The starting design was an 83-residue minibinder, mostly helical with a short strand, for which no reliable position on the target could be predicted. The target was a bacterial protein containing a tyrosine-specific protein phosphatase domain. All structures and binding effects described here came from computation, not experiment.

Target sequence: MRQKDAHSHTGQPIQVGPYTIYVAGAMHLDPDILSEFDVLIPLTEQLPPLGIGNFFLVLSAQLPDFGGVPDDWVEFLCGRVIPLLARCHQTGERVLCFCTAGHGRTGTLLASLIAILETEEETPDPIAAVRERHCHHAVETMAQAEGIFSLRGREVPSQYLNLR

Starting binder sequence: NRDEILEKLMKFIEENKSPEDILKFFKREVQKMGFDVVGNFEPMMKEFKEMDPEEQKKKAEDAVKRGSPRGLFYLLLAVLILQ

Computed backbone of the complex, before any changes:
């Protein structure tokens, strides 16, 4: 189990629909790792220290640490994040999303993108998908799970009723 | 929005604005689109100024072709140096 918390490493590539987004824990980011990316989606309030040659476009996401999703979540994802991912897919630019630990908020963003970009037939459970693709601890609260499944107009499945 | 930002940057060339003013304008225009721009700008400006003219031209051409945030910054620097 502990060996499966790989999100703390060097920016792992995660597939969300047709797009790749990289994820990391902020404590493991340094200027050399950061130099591999062009666009940042920080879920934390502070950026990691920048070095020579670090230059980024930044799209900040406002997610509560243990809360659900904001009221404008769909508008933000569909109006900002997905168009950014689509552009970066076309240009070859790399997008890095990070928070302190990378479990709850990063998992919520990734699962939400999966819920929108992949059909229910392809990916019936976006939380299971992000837990397989990224981290088994992804999505830590019931409020997060509710935010994700509401994107598909569904109630949270019974296996997640033990979330806090 | 890329084309709009490029047009406004070309206007700044005509007005002989300082590199700091142009960077401030670039950050503001990107912020209007809901993004911010962060970076270690002084070393990047120094590195670009020390390139020979052919390398500067290539960077500017690549920037126009790609339209990336880093490429737009190099285009900005190329414009400032040609003044």
């Amino acid at each position: 189990m502990r060996q499966k918390d790989a999100h703390s490493h060097t920016g792992q590539p995660i597939q969300v629909g047709p797009y790749t987004i990289y994820v990391a824990g902020a404590m493991h980011l340094d200027p050399d790792i950061l130099s591999e990316f062009d666009v940042l989606i920080p879920l934390t309030e502070q950026l990691p220290p920048l070095g020579i040659g670090n230059f980024f476009l930044v799209l900040s996401a406002q997610l509560p640490d243990f809360g659900g999703v904001p009221d404008d979540w769909v508008e933000f994802l569909c109006g900002r994040v997905i168009p950014l991912l689509a552009r970066c897919h076309q240009t070859g630019e790399r997008v890095l999303c990070f928070c302190t630990a990378g479990h709850g908020r990063t998992g919520t963003l990734l699962a939400s993108l999966i819920a929108i970009l992949e059909t229910e037939e392809e990916t019936p459970d976006p939380i299971a998908a992000v837990r397989e693709r990224h981290c088994h601890h992804a999505v830590e609260t019931m409020a997060q799970a509710e935010g994700i499944f509401s994107l598909r107009g569904r109630e949270v499945p019974s296996q997640y009723l033990n979330l806090r | 929005n890329r084309d709009e930002i490029l047009e406004k940057l070309m206007k700044f060339i005509e007005e002989n604005k300082s590199p700091e003013d142009i960077l401030k304008f670039f950050k503001r225009e990107v912020q209007k689109m809901g993004f911010d721009v962060v970076g270690n700008f002084e070393p990047m400006m120094k590195e670009f100024k020390e390139m020979d003219p052919e390398e500067q031209k290539k960077k500017a051409e690549d920037a126009v072709k790609r339209g990336s945030p880093r490429g737009l910054f190099y285009l900005l620097l190329a414009v400032l140096i040609l003044q």

Every replacement was made in the binder, and each mutant was built on and compared with the parent, the best design up to that point.

The first mutant was R2Q+G34Y+R70M, changing helix 1, a loop and helix 5, where no contacts could yet be assigned. Carrying these replacements, the binder formed a weaker predicted interaction than the parent. It too lacked a dependable pose, leaving the loss unexplained.

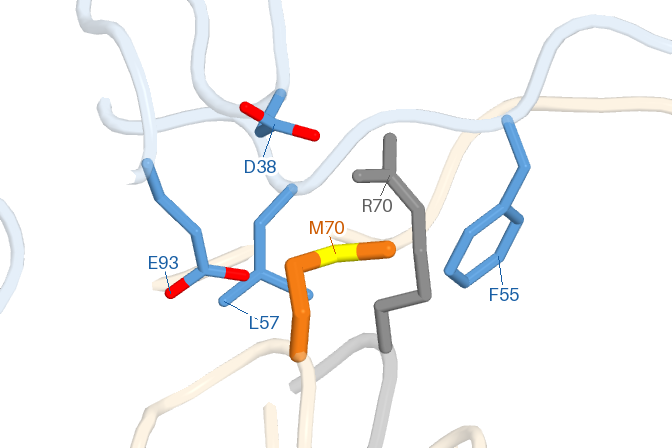
R70M near target D38, F55, L57 and E93, with the old binder laid onto the new pose, the old side chain gray, the new one orange and target residues blue. Only one of the repeated predictions is pictured each time, with dashes for its possible hydrogen bonds; the text goes by what most predictions agree on, which may be fewer bonds.

D36N+P43V+M44Q altered the strand and helix 3, again at residues without known partners. The binder was predicted to bind as before, and the parent stayed. Contacts did emerge: N36 paired backbone to backbone with target V58, V43 lay against target I52, and Q44 hydrogen-bonded to the backbone of target I52 and G53.

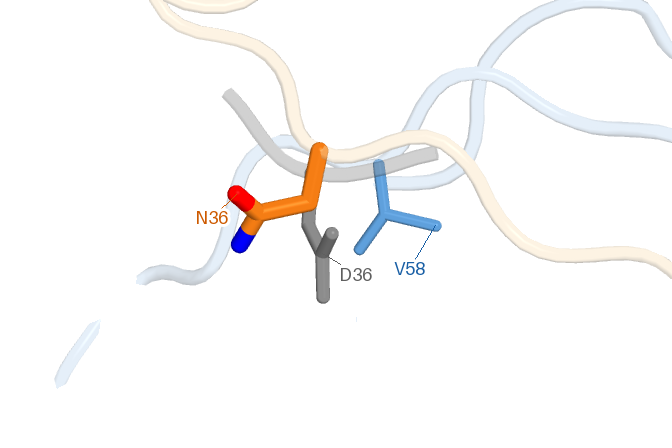
D36N beside target V58.

M44S+P69A replaced residues in helices 3 and 5, neither with assignable contacts. This mutant's computed binding was stronger than the parent's, and it became the new parent. S44 hydrogen-bonded to the backbone of target G53 and touched target F55, while A69 rested on target L57. A small polar side chain may suit that loop's backbone, and removing proline frees a backbone NH, but neither replacement was tested alone.

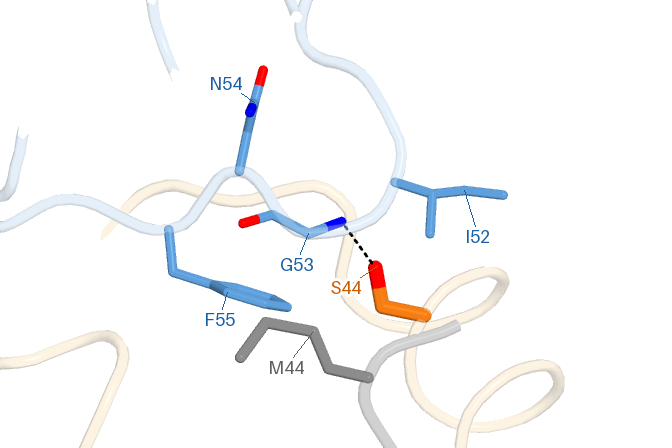
M44S with target I52, G53, N54 and F55.

In R2Y+V30F+R70M, the outgoing R2 sat near the like-charged target R87, and V30 in helix 2 touched target L57. R70 formed a salt bridge with target D38, hydrogen-bonded to the backbone of target S35 and F37, and leaned on target F55. The mutant was predicted to bind less avidly than the parent. It could not be placed reliably, perhaps because methionine cannot make arginine's polar contacts.

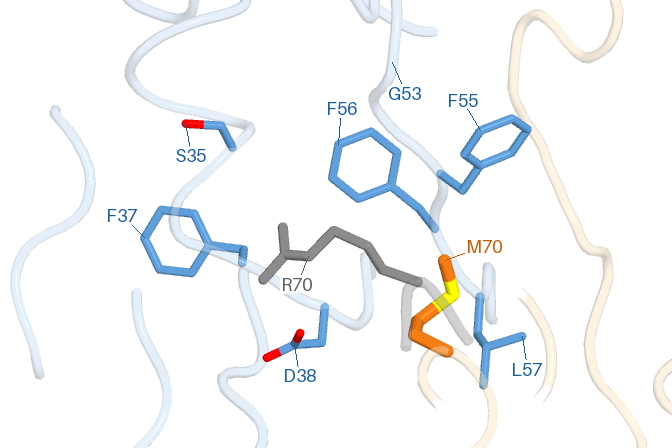
R70M among target S35, F37, D38, G53, F55, F56 and L57.

V38Y changed a strand residue that nestled among target L47, L50, F56 and V58 and paired with the backbone of F56. On this prediction, binding would be no different, so the parent was retained. Y38 kept the pairing and both leucine contacts and added a hydrogen bond to the backbone of target P48. Losses may have offset that gain: it stopped packing against target F56 and V58, binder N40 released target L50 and I52, and binder Y74 left target F55.

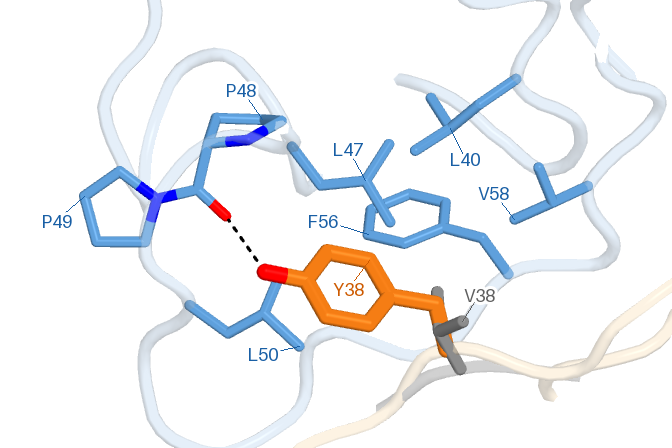
V38Y with target L40, L47, P48, P49, L50, F56 and V58.

G34N+R66Y replaced a loop glycine whose backbone hydrogen-bonded to target R80 and a helix 4 arginine that formed a salt bridge with target D38. The pair was predicted to make a much looser binder than the parent, with no settled pose. Either the lost charge pair or the loss of glycine's backbone freedom could have been responsible.

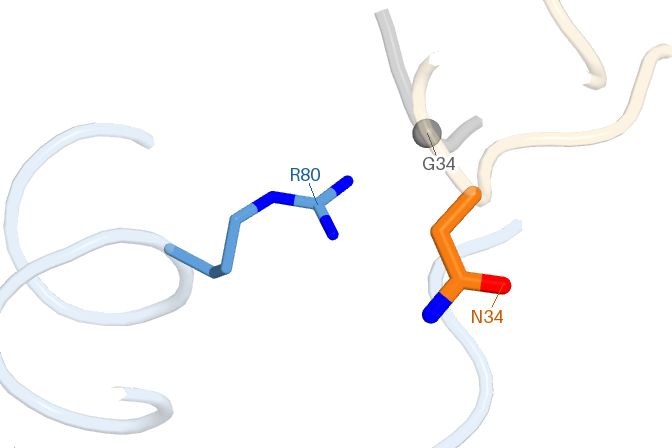
G34N beside target R80.

S68T added a methyl group to a loop residue lying against target D38 and E93. With it, the binder formed a weaker modelled interaction than the parent, and its placement became uncertain. The branched side chain may have crowded this spot, though no contacts were available to confirm that.

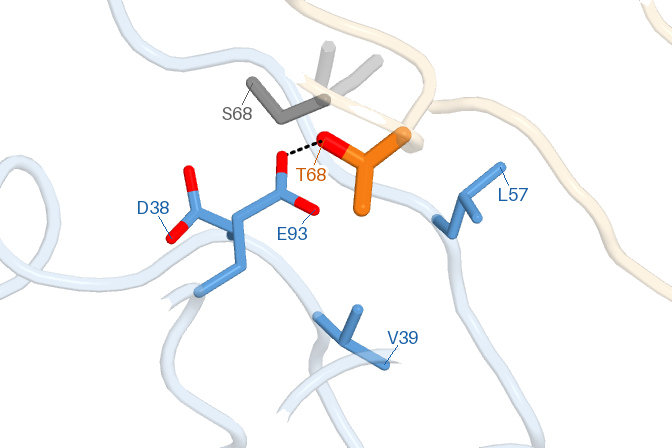
S68T near target D38, V39, L57 and E93.

R2Y+R70M removed both the arginine near target R87 and the one engaging target S35, F37, D38 and F55. The binder was now expected to bind far less readily, and it had no well-defined position. Any relief of charge repulsion at position 2 was apparently too little to compensate.

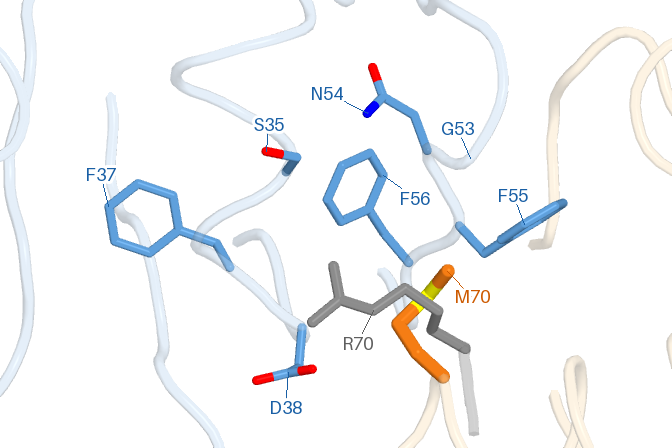
R70M with target S35, F37, D38, G53, N54, F55 and F56, the mutant laid onto the parent's pose.

R70M alone exchanged that same salt-bridging, hydrogen-bonding arginine for an uncharged side chain. Predicted binding was far weaker than the parent's, again without a reliable pose. This replacement was therefore sufficient for a large loss, suggesting that the site around target D38 needed the guanidinium group and not merely a long side chain.

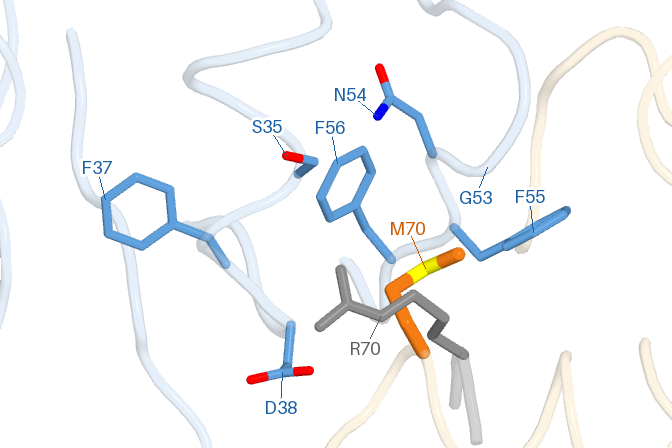
R70M overlaid on the parent's pose, with target S35, F37, D38, G53, N54, F55 and F56.

V38F put phenylalanine in place of the strand valine that touched target L47, L50, F56 and V58. This mutant was expected to bind far less avidly than the parent, and no trustworthy pose emerged. Since tyrosine had been tolerated, a bulky ring here may be acceptable only when a hydroxyl anchors it to the backbone of target P48.

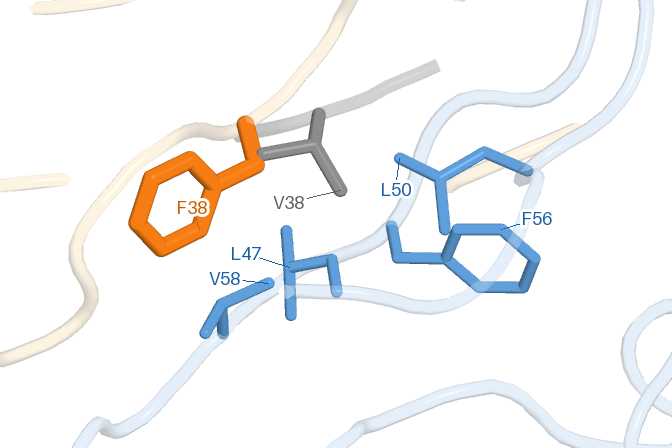
V38F among target L47, L50, F56 and V58.

R2Y+D36E+V38Y changed the arginine near target R87, the strand aspartate paired with target V58, and the valine on the hydrophobic patch around target L50. The prediction was for stronger binding, and all three were carried forward. Y2 lay against target L57 and R87, E36 kept the backbone pairing, and Y38 again bonded to target P48, while binder N40 lost its hold on target L50 and I52. As V38Y alone had been neutral, trading repulsion for packing at position 2 was a plausible contributor, but its effect could not be separated from the others.

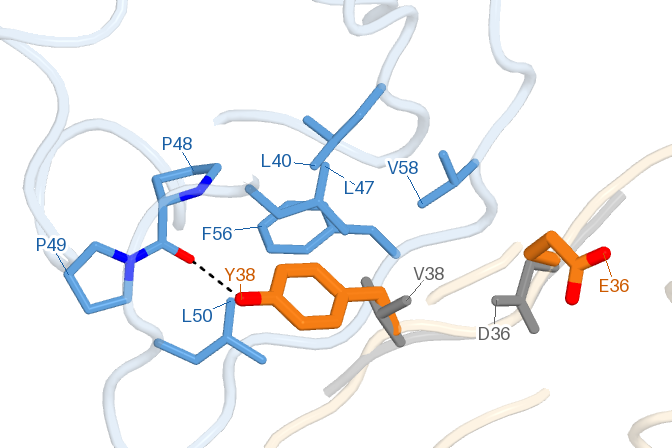
V38Y and D36E with target L40, L47, P48, P49, L50, F56 and V58.

F26L+Y38K+V79L replaced a helix 2 ring touching target F55, the tyrosine engaging target L47, P48, L50 and F56, and a helix 5 valine with no consistent partner. Together they were computed to make the binder much looser than the parent, and its pose was unresolved. Lysine would seem a poor match for the hydrophobic patch, although the lost ring at position 26 may also have mattered.

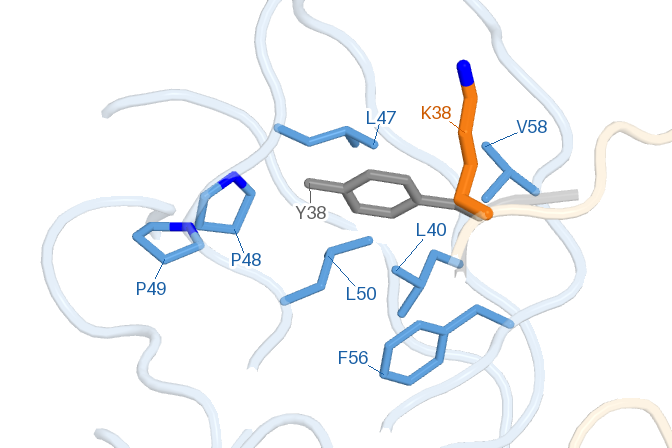
Y38K near target L40, L47, P48, P49, L50, F56 and V58.

E47I+F73L changed a helix 3 glutamate resting on target I52 and a helix 5 phenylalanine against target G53 and F55. Carrying both, the binder made a weaker computed interaction than the parent. I47 only grazed target I52, and L73 touched target F55 and F56 but no longer G53. Both new side chains have less reach, which may have loosened the fit around this loop.

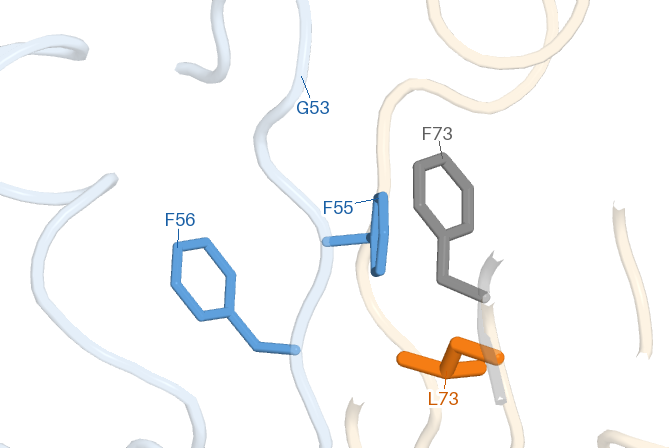
F73L with target G53, F55 and F56.

F26I+E47K altered the residues contacting target F55 and I52, respectively. The binder was now predicted to bind much less readily. K47 still lay against target I52, whereas I26 had no lasting target contact. That pointed toward lost aromatic packing, without excluding an effect of the charge reversal.

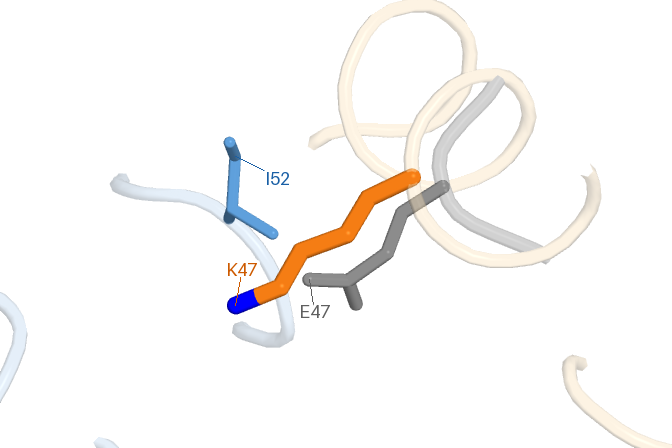
E47K beside target I52.

F26Y+E36L added a hydroxyl to the ring on target F55 and replaced the glutamate paired with target V58. Modelled binding was weaker than the parent's. L36 preserved the backbone pairing and binder Y38 gained contact with target V58, but Y26 left target F55 and merely brushed target L57. The displaced ring was a possible cause, though it was not tested separately.

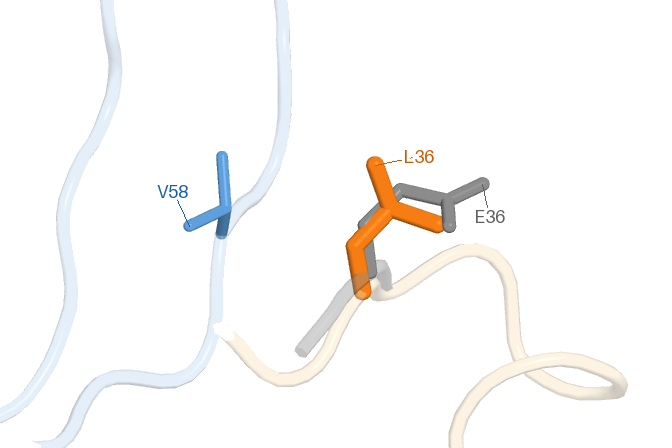
E36L beside target V58.

V30F+G39T enlarged the helix 2 valine on target L57 and a loop glycine that only skimmed target L50, N54 and F55. The mutant was predicted to bind more avidly than the parent and took its place. F30 stayed on target L57, while T39 hydrogen-bonded to the backbone of target N54 and pressed against target F55. Binder Y38 gained packing with target F56 and V58, binder N40 traded target G51 and N54 for a hydrogen bond to the backbone of target L50, and binder F41 left target F55. The pair probably filled the interface more completely, with neither earning sole credit.

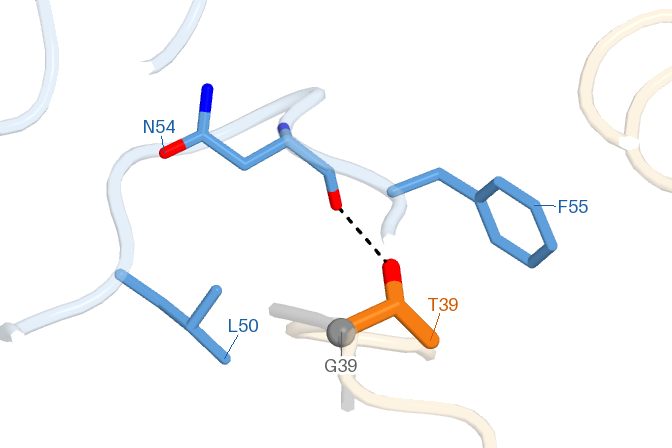
G39T with target L50, N54 and F55.

S44L+R66Y replaced two side chains that hydrogen-bonded to the target's backbone, at G53 and T91 respectively. On this prediction, binding would be far weaker. L44 touched target G53 and F55, and Y66 touched target T91, but both hydrogen bonds were gone. Binder R70 also shifted its backbone bond from target F37 to F55 and packed there. Added packing apparently could not substitute for the polar anchors.

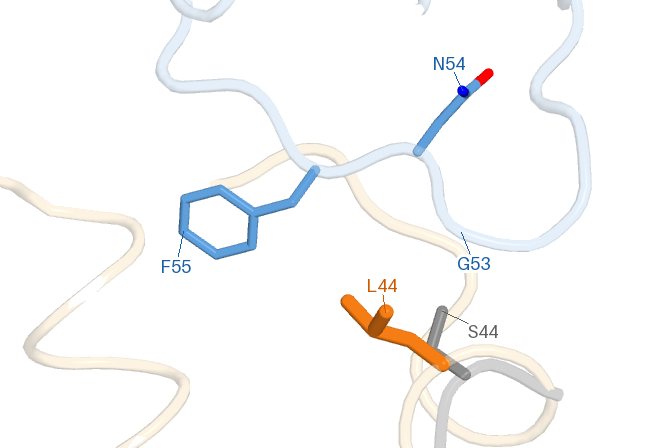
S44L near target G53, N54 and F55.

S68T was made again, in a parent whose S68 touched target E93 but no longer D38. It was predicted to make the binder tighter than the parent, and it was kept. T68 also touched only target E93, so the contacts did not explain the gain. The intervening replacements may have made room for a methyl group that had earlier been unfavorable.

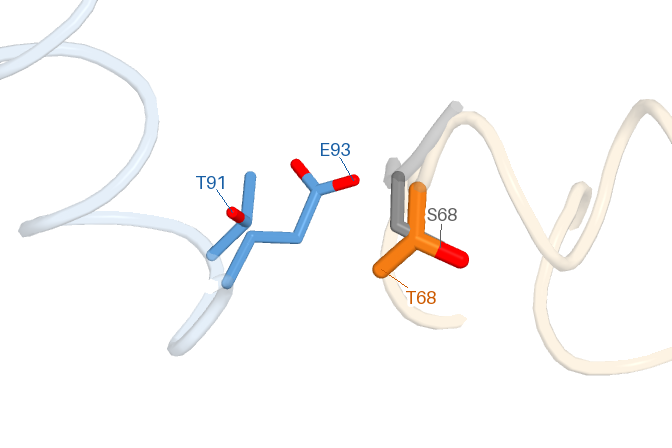
S68T with target T91 and E93.

That mutant was the best design overall, carrying R2Y+V30F+D36E+V38Y+G39T+M44S+S68T+P69A. It was predicted to bind far better than the starting design, through a confidently modelled interface.

Final binder sequence: NYDEILEKLMKFIEENKSPEDILKFFKREFQKMGFEVYTNFEPSMKEFKEMDPEEQKKKAEDAVKRGTARGLFYLLLAVLILQ

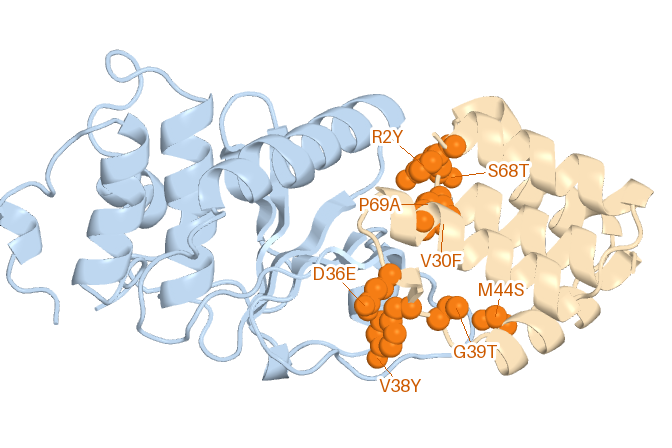
The whole final complex, with the target pale blue, the binder pale orange and side chains that differ from the start as orange spheres.

The predictions favored a binder that paired a strand with target F56 and V58 and covered the neighboring hydrophobic surface. Binder position 36 paired through its backbone and did so with several side chains. Position 38 was more selective: valine or tyrosine suited target L47 and L50, whereas phenylalanine, and lysine in combination, fared badly. Binder F26, V37, T39, A69 and F73 surrounded target F55, while binder F30, F35 and A69 covered target L57. Every mutant that replaced binder F26 or F73 lost ground, though each carried other changes.

Around this core, the predictions favored specific polar contacts. The clearest was binder R70, bonded to target D38 and the backbone of target F37. Small hydroxyl side chains at binder positions 39 and 44 reached the backbone of target N54 and G53, binder R66 reached that of target T91, and tyrosine at binder position 2 avoided a like charge beside target R87. The predictions argued against exchanging the polar anchors at positions 44, 66 and 70 for hydrophobic bulk. Threonine at position 68 was favored only in the later parent, so a rejected replacement can merit another test once its surroundings have changed.